Q: What are the two sequences?

A: The target is large ribosomal subunit protein uL18 from candidate phyla bacteria, possibly a single domain of it: MKQRTKQALRKRRQQRIRAKISGSEIRPRIAVFRSHQHLYVQFIDDTKGQTLVSASDKELENGTPIEKARQLGLIAAKKAQEKHIAQAVFDRSGYAYHGRVKAIAEGIREGGLQV

The starting binder is an antibody Fv: VH: QVQLVQSGGGVVQPRRSLRLSCAASGFTFSSYNMHWVRQAPGKGLEWVAVIIYDGSSKYYADSVKGRFTVSRDNSKNTLYLQMNSLRAEDTSVYYCARYSIKKPPSGKRPGSSFTWGQGTLVTVSS VL: QPVLTQPPSASGSPGQRVTISCSGSSSNIRLMDVNWYQQLPGTAPKLLIYSDDFRASGVPDRFSGSKSGTSASLAISGLQSEDEAVYYCAALDIGPRLKLVFGGGTKLTVL

The predicted pose of the binder on its target:
């Protein structure tokens, strides 16, 4: 049977998703990551393989997980705009945390960044 | 140049309704979050409501929640405030305001600010 | 009640320096941009300072803003009679729901 097909299909799907969603310096890709204790948002220039902006929920002391995710989106938008980023494209691949990822996107829009 | 031209104010009796309009020009209206702010005679500024650039979210001050509805028509470049069940304490000059990131002074980071309309007086009086 | 705290009044003589304080919290002043507005009698508020310390176009350099922690300050040096106005601080608040918060205003009297 097909021992390696599942892993190969996952890699191919990830590559196809990356090909459809690509960030640049002017319109970076927004990716969400989670460490053991914290949620992170990054603005990525895929043309140079560089993270332009990174924000986390480390400074956010109050609120439910959803509320903190929205606040993180607001902070991330502010940091991006301080680096002259006015628009971005949200990377929806690998969404295991649907509610919090949506809240981050809402916070980014509330911060005035075009997504 | 950016302009926010307001209309729809006037004198109205308590428990009646009024709709304010804010017509935008000189910018891509559908790209900006919009706010309503009011100022009662002799009093300070009070935030009323915000609507996100695509209309996806709306938030209200507790003093107006359930009575006021903010809306926008991006095809007409117009922001609205529907004020129902009006009370004497709603008497104010109402301002629409655009939230934006301003181009910085030379060599400085961009910053956020508000561009305001001219204001519309609403008087709620018996 | 205003979310941001300002003194209700301030005064100074021509040529002096006056400061106006604005106290808030981590969800507004510490984490978000602070704006200052000047309101002359009978007029709409006019943007004076944005992003904590940037002067708006046409604002004299004797107006300056600063921020430390959860407090912001507007300073006016070389005070002039036309500076008599009400001054408001403002910031977005990232609390449970997005809102714009203001101070109660400081009425500046030029003696």
């Amino acid at each position: 049977m097909k021992q390696r097909t599942k892993q190969a299909l996952r890699k191919r799907r990830q590559q196809r998703i990356r090909a459809k969603i690509s960030g640049s310096e002017i319109r970076p890709r927004i990716a969400v990551f989670r460490s053991h204790q914290h949620l992170y948002v990054q603005f990525i220039d895929d043309t140079k393989g560089q993270t332009l902006v990174s924000a986390s929920d480390k400074e956010l002391e109050n609120g439910t997980p959803i509320e903190k995710a929205r606040q993180l989106g607001l902070i991330a938008a502010k940091k991006a705009q301080e680096k002259h980023i006015a628009q971005a494209v949200f990377d929806r691949s690998g969404y295991a945390y649907h509610g919090r990822v949506k809240a981050i996107a809402e916070g980014i829009r509330e911060g005035g960044l075009q997504v | 140049q950016v302009q926010l031209v307001q209309s729809g104010g006037g004198v109205v009796q308590p428990r009646r309704s009024l709709r304010l309009s804010c017509a935008a020009s000189g910018f891509t209206f559908s790209s900006y979050n919009m706010h309503w702010v009011r100022q009662a005679p002799g009093k300070g500024l009070e935030w009323v409501a915000v609507i996100i650039y695509d209309g996806s979210s709306k938030y209200y001050a507790d003093s107006v929640k359930g009575r006021f509805t903010v809306s926008r028509d991006n095809s007409k470049n117009t922001l609205y405030l529907q004020m129902n069940s009006l009370r004497a304490e709603d008497t104010s000059v109402y301002y629409c305001a655009r939230y934006s990131i301003k181009k910085p002074p030379s060599g400085k980071r961009p910053g956020s600010s508000f561009t305001w309309g001219q204001g519309t007086l609403v008087t709620v009086s018996s | 009640q205003p979310v941001l705290t300002q003194p209700p009044s301030a005064s100074g003589s021509p040529g002096q320096r006056v400061t106006i304080s604005c106290s808030g919290s981590s969800s507004n002043i510490r984490l978000m941009d602070v704006n200052w507005y000047q309101q002359l009698p009978g007029t709409a508020p006019k943007l004076l300072i944005y992003s904590d310390d940037f002067r708006a176009s046409g604002v004299p350099d004797r107006f300056s803003g600063s921020k430390s922690g959860t407090s912001a300050s507007l300073a006016i040096s070389g005070l002039q009679s036309e500076d008599e106005a009400v001054y408001y601080c403002a910031a977005l608040d990232i609390g449970p729901r997005l809102k714009l918060v203001f101070g109660g205003g400081t009425k500046l009297t030029v003696l």

Q: Where is the site?

A: It spans helical target residues from E67 to E82 and R109 to G111, plus loop residues E59, L60, H84 and G112 to V115. Binder residues carry H: or L: for heavy or light chain, numbered sequentially along each; target residues have no prefix. All structures and outcomes here are computed, not measured. Each variant is compared with its parent, the best design so far.

Q: H:K102 in CDR-H3 has no stable contact with the target. What does H:K102T do?

A: Predicted binding is improved, and this variant becomes the parent. The threonine makes no stable contact either, so the contacts leave the gain unexplained.

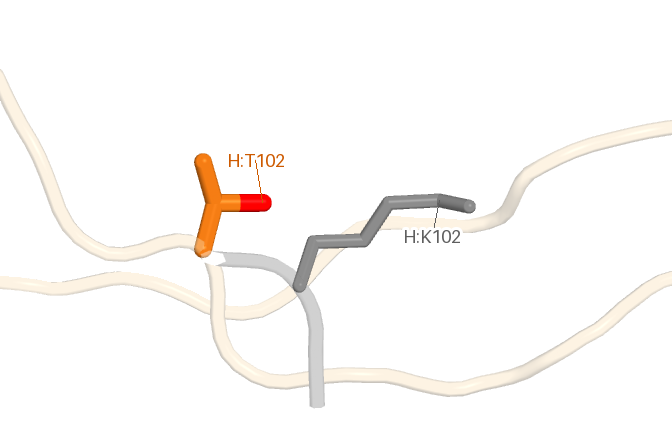
H:K102T, with no target residue near enough to draw; close-ups show the old side chain in gray, the new in orange and target residues in blue. Dashes in these pictures mark polar contacts in a single prediction; the discussion ignores those that don't recur across predictions.

Q: H:S30 in CDR-H1 grazes Q114. What about H:S30R?

A: Predicted binding is essentially unchanged, so the parent stays. The arginine finds no lasting partner, which suggests that this position is peripheral.

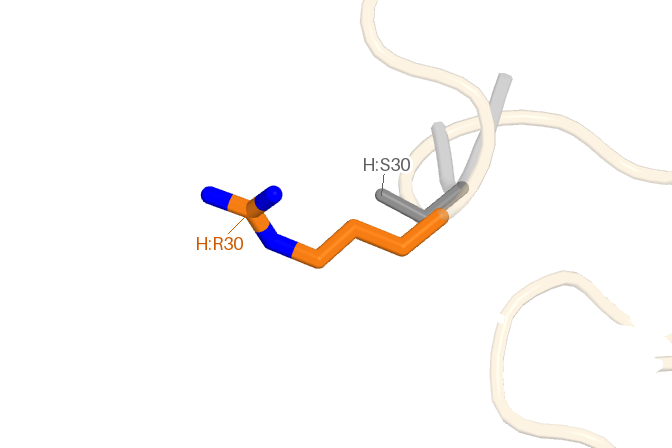
H:S30R, with no target residue within drawing range.

Q: And H:S30D together with L:I94A? The CDR-L3 isoleucine rests against L74 and I75.

A: That variant is a poorer predicted binder. The aspartate has no stable contact, and the alanine only brushes Q71 and L74. Lost hydrophobic packing is a plausible cause, though neither mutation is tested alone.

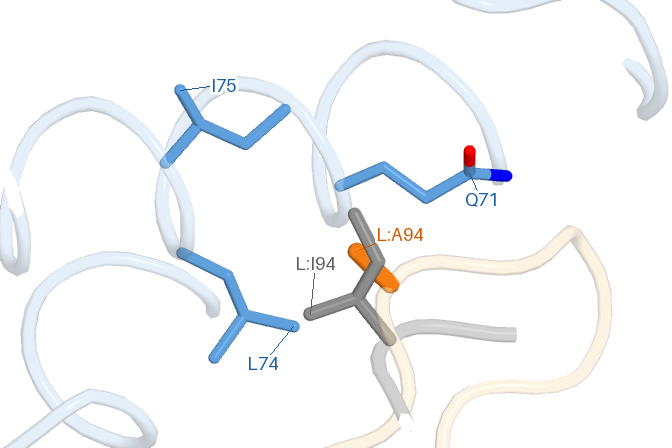
L:I94A beside target Q71, L74 and I75.

Q: L:D33 in CDR-L1 forms a salt bridge with K78 but also lies near the like-charged E82. What if L:D33I is combined with L:I94V?

A: Predicted binding is greatly reduced. L:I33 lies against K78 without pairing with its charge, while the L:L31 backbone gains a hydrogen bond to that lysine. L:V94 contacts Q71 and L74 but misses I75. The lost salt bridge, the shorter hydrophobic side chain or both could be responsible.

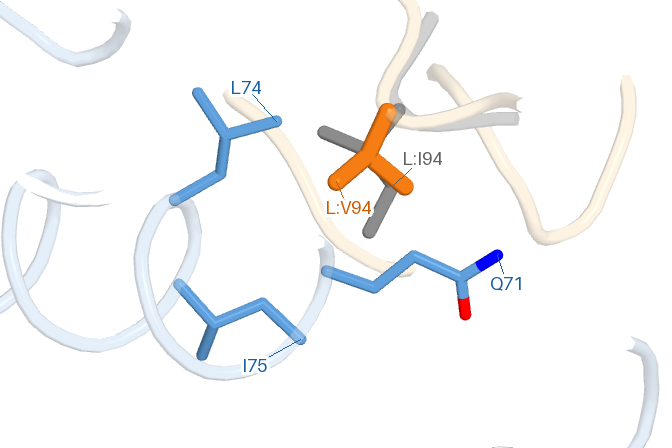
L:I94V with target Q71, L74 and I75.

Q: H:N33 in CDR-H1 hydrogen-bonds to the backbone of E110. How does H:N33Y fare?

A: It is computed to be strongly unfavorable, and the complex can no longer be placed with confidence. A small amide suits a close approach to the target's backbone; a tyrosine ring probably has no room there.

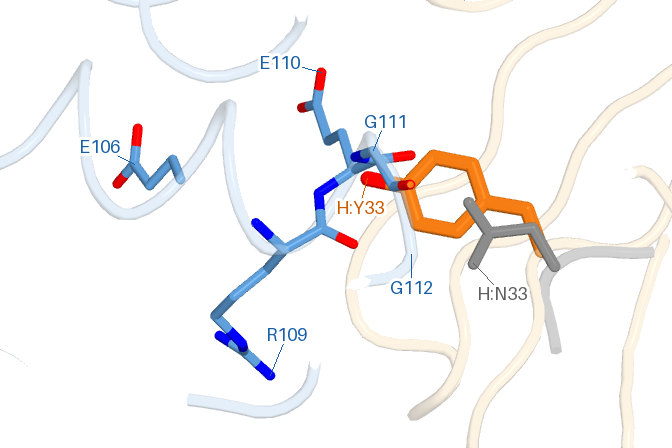
H:N33Y superimposed on the parent's pose, near target R109, E110, G111 and G112.

Q: H:Y59 in CDR-H2 leans on E110 and hydrogen-bonds to it. What happens with H:Y59Q?

A: Predicted binding stays about level, and the parent is retained. The glutamine loses steady contact with the target, so the tyrosine's interactions seem dispensable, perhaps because other residues also hold E110.

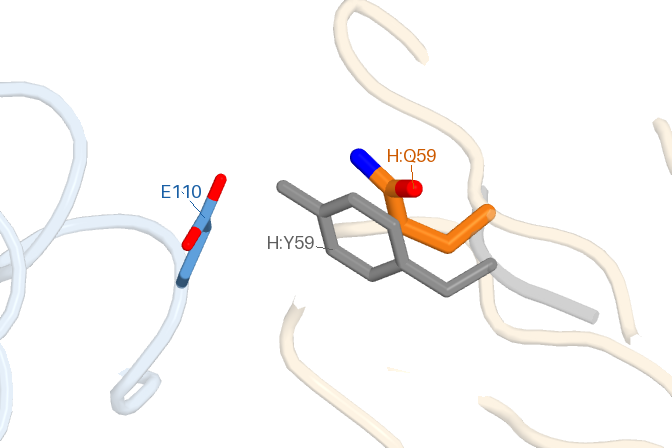
H:Y59Q next to target E110.

Q: H:S31 in CDR-H1 has a hydrogen bond to Q114. What does H:S31K bring?

A: A better predicted binder, which becomes the parent. The lysine lies against Q114 in place of the hydrogen bond, and L:L31 gains contact with I75. Lysine's long hydrocarbon stem may cover this part of the target better than serine can.

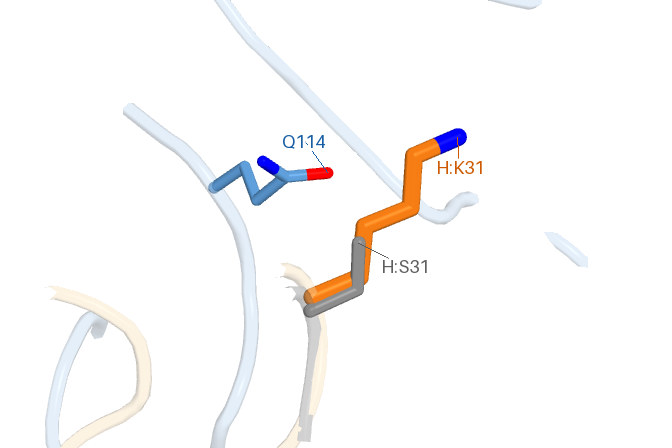
H:S31K alongside target Q114.

Q: H:I101 in CDR-H3 sits against Q81. What is the effect of H:I101G?

A: Predicted binding is reduced. Glycine has no stable target contact, and elsewhere R109 loses its backbone hydrogen bond with H:N33 and its packing with H:I52. Removing the side chain probably takes away support against the helix and may loosen the loop.

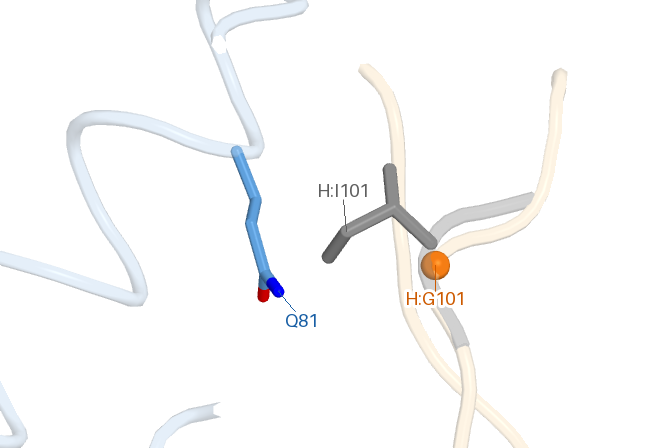
H:I101G near target Q81.

Q: Back to L:D33, paired with K78 and close to E82. What about L:D33H?

A: The mutation is computed to be unfavorable. Histidine rests on K78 and hydrogen-bonds to E82; the L:L31 backbone gains a bond to K78, while L:M32 loses contact with L74. Both variants that replace this aspartate fall behind, suggesting that the salt bridge is worth more than relief from the nearby like charge.

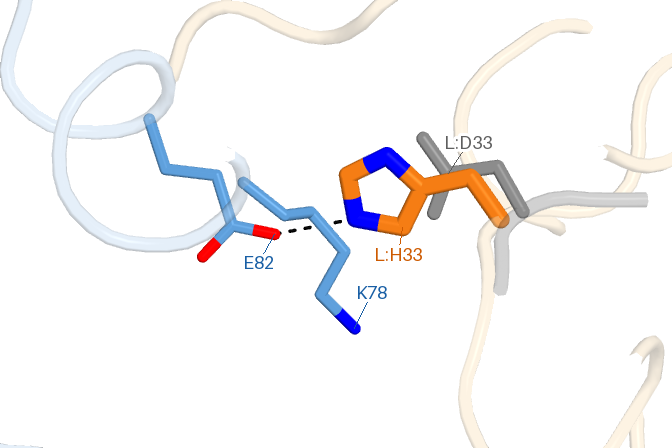
L:D33H with target K78 and E82.

Q: H:I52 in CDR-H2 is tucked against R109 and E110. How does H:I52E turn out?

A: It is a far poorer predicted binder, with no reliable placement on the target. Although glutamate might seem to suit R109, it probably brings a partly buried charge next to E110, where isoleucine offers a nonpolar surface to the stems of both residues.

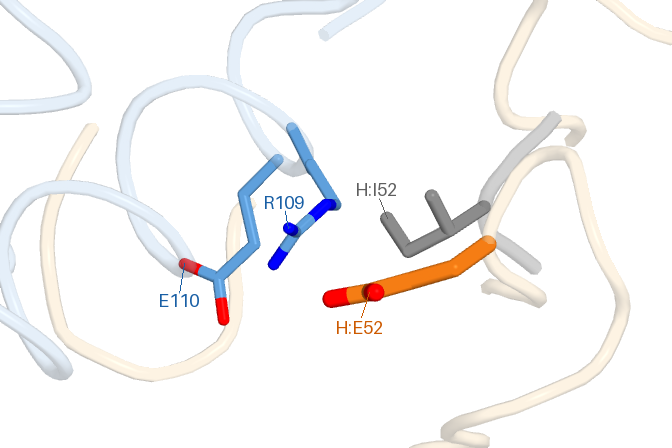
H:I52E overlaid on the parent's pose, beside target R109 and E110.

Q: L:L31 in CDR-L1 touches I75. And L:L31Y?

A: There is no real change in predicted binding, so it is not carried forward. The tyrosine reaches L60 as well as I75, but L:M32 loses contact with L74. The gain and loss may offset each other.

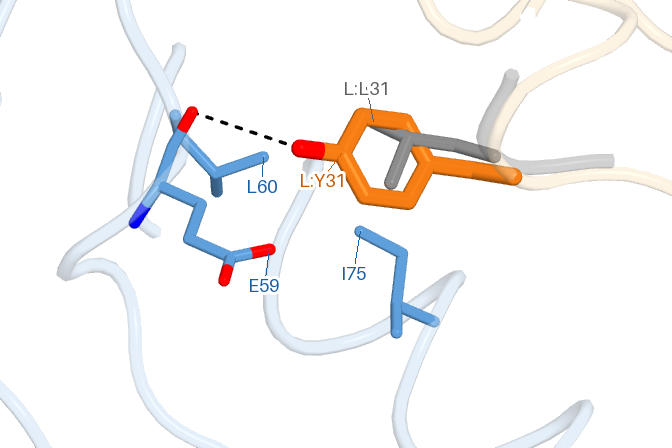
L:L31Y among target E59, L60 and I75.

Q: H:Y99 in CDR-H3 only skims G111. What does H:Y99S do?

A: It is computed to be neutral, and the parent stays. Serine makes no stable contact. H:R109 settles against target E82, while H:N33 loses its bond to the target R109 backbone and L:M32 leaves L74. The ring appears to contribute little at the interface.

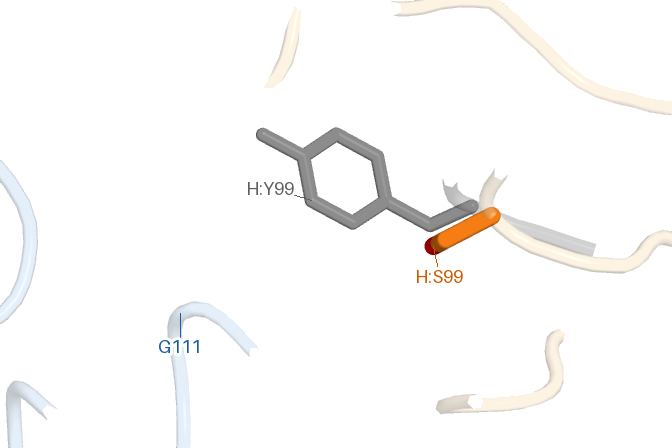
H:Y99S near target G111.

Q: H:Y53 in CDR-H2 lies across R109, G112, L113 and Q114, and hydrogen-bonds to the backbone of L113 and V115. What about H:Y53E?

A: Predicted binding is sharply reduced. Glutamate keeps only the contact with R109. H:I52 also loses R109, and H:P110 loses E82. A flexible, charged side chain apparently cannot replace a broad ring whose hydroxyl can reach the backbone.

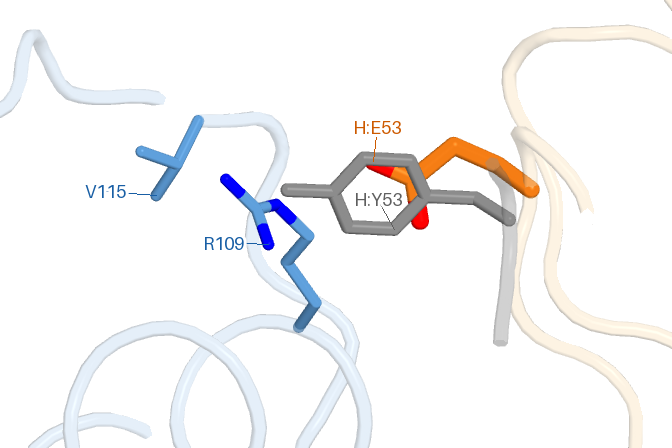
H:Y53E with target R109 and V115, the parent overlaid on the variant's pose.

Q: What of H:Y99F with L:R30N? The tyrosine skims G111, and the CDR-L1 arginine forms a salt bridge with E59 and a hydrogen bond to its backbone.

A: Predicted binding is about the same, and neither mutation is kept. Phenylalanine still skims G111, while asparagine has no lasting contact. Unless the effects cancel, the E59 pairing matters little, as is common for exposed salt bridges.

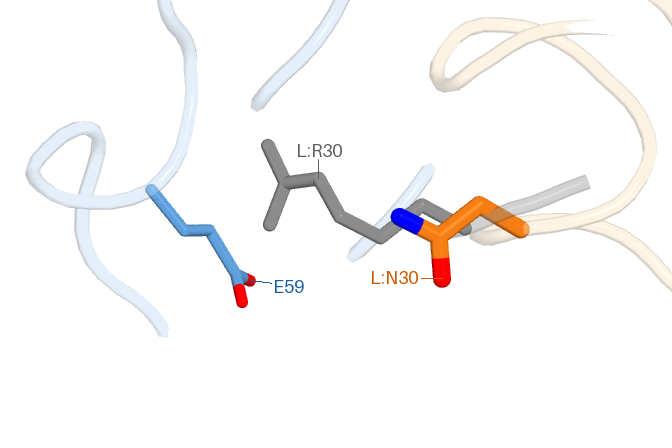
L:R30N beside target E59.

Q: Returning to H:Y53, which spans R109 and the loop from G112 to V115, how does H:Y53N do?

A: It is computed to be highly unfavorable. Asparagine manages only a hydrogen bond to the G112 backbone. H:K31 loses Q114, and both H:N33 and H:I52 lose R109. Since a neutral replacement fares badly too, the loss of tyrosine's size and reach is a likelier explanation than charge alone.

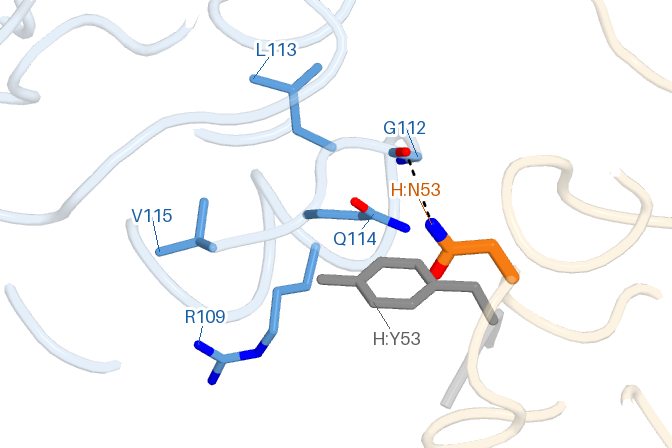
H:Y53N with target R109, G112, L113, Q114 and V115.

Q: In CDR-H3, H:I101 rests on Q81 and H:S112 has no stable contact. What happens with H:I101F plus H:S112T?

A: The variant is a better predicted binder and becomes the parent. Phenylalanine covers K78 as well as Q81, while threonine stays out of steady contact. H:R109 gains packing and a salt bridge with E82, and L:R30 loses its salt bridge with E59. Wider coverage by the ring would fit the earlier loss with glycine, but the two mutations cannot be credited separately.

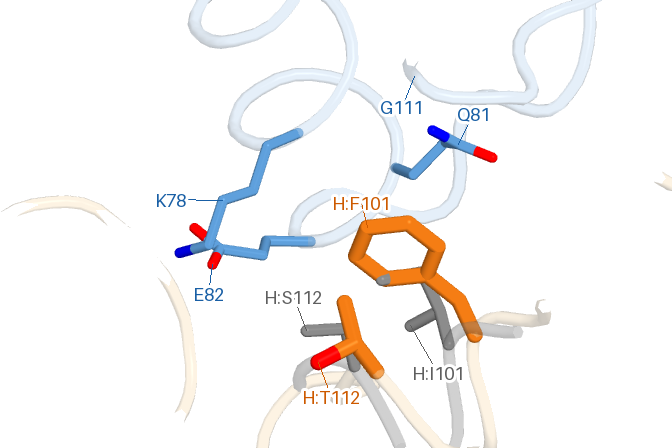
H:I101F and H:S112T with target K78, Q81, E82 and G111.

Q: Which design is best overall?

A: That variant, which carries H:S31K, H:I101F, H:K102T and H:S112T. It is a far better predicted binder than the start, with a confidently modelled interface.

Its sequence is: VH: QVQLVQSGGGVVQPRRSLRLSCAASGFTFSKYNMHWVRQAPGKGLEWVAVIIYDGSSKYYADSVKGRFTVSRDNSKNTLYLQMNSLRAEDTSVYYCARYSFTKPPSGKRPGTSFTWGQGTLVTVSS VL: QPVLTQPPSASGSPGQRVTISCSGSSSNIRLMDVNWYQQLPGTAPKLLIYSDDFRASGVPDRFSGSKSGTSASLAISGLQSEDEAVYYCAALDIGPRLKLVFGGGTKLTVL

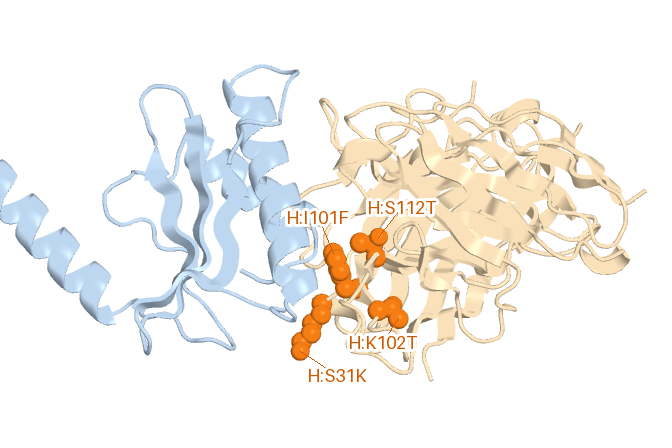
The whole final complex, with the target in pale blue, the binder in pale orange and side chains that differ from the start as orange spheres.

Q: What does this target want from a binder?

A: Around target R109 to V115, the predictions favor tyrosine at H:53 to cover the loop and bond to its backbone, a nonpolar isoleucine at H:52, and a compact asparagine at H:33. Lysine is preferred to serine at H:31, against Q114.

Along the helix bearing K78, they favor aspartate at L:33 to pair with that lysine, and a bulky hydrophobic side chain at H:101 over Q81. Isoleucine at L:94, against L74 and I75, looks worth keeping, though it is only ever changed alongside another residue. Threonine is favored over lysine at H:102 for no evident reason. H:30, H:59, H:99, L:30 and L:31 appear more tolerant, and an extra contact does not by itself improve predicted binding.

The predictions argue against a large ring at H:33, an acid at H:52, a smaller polar residue at H:53, glycine at H:101, and giving up the negative charge at L:33.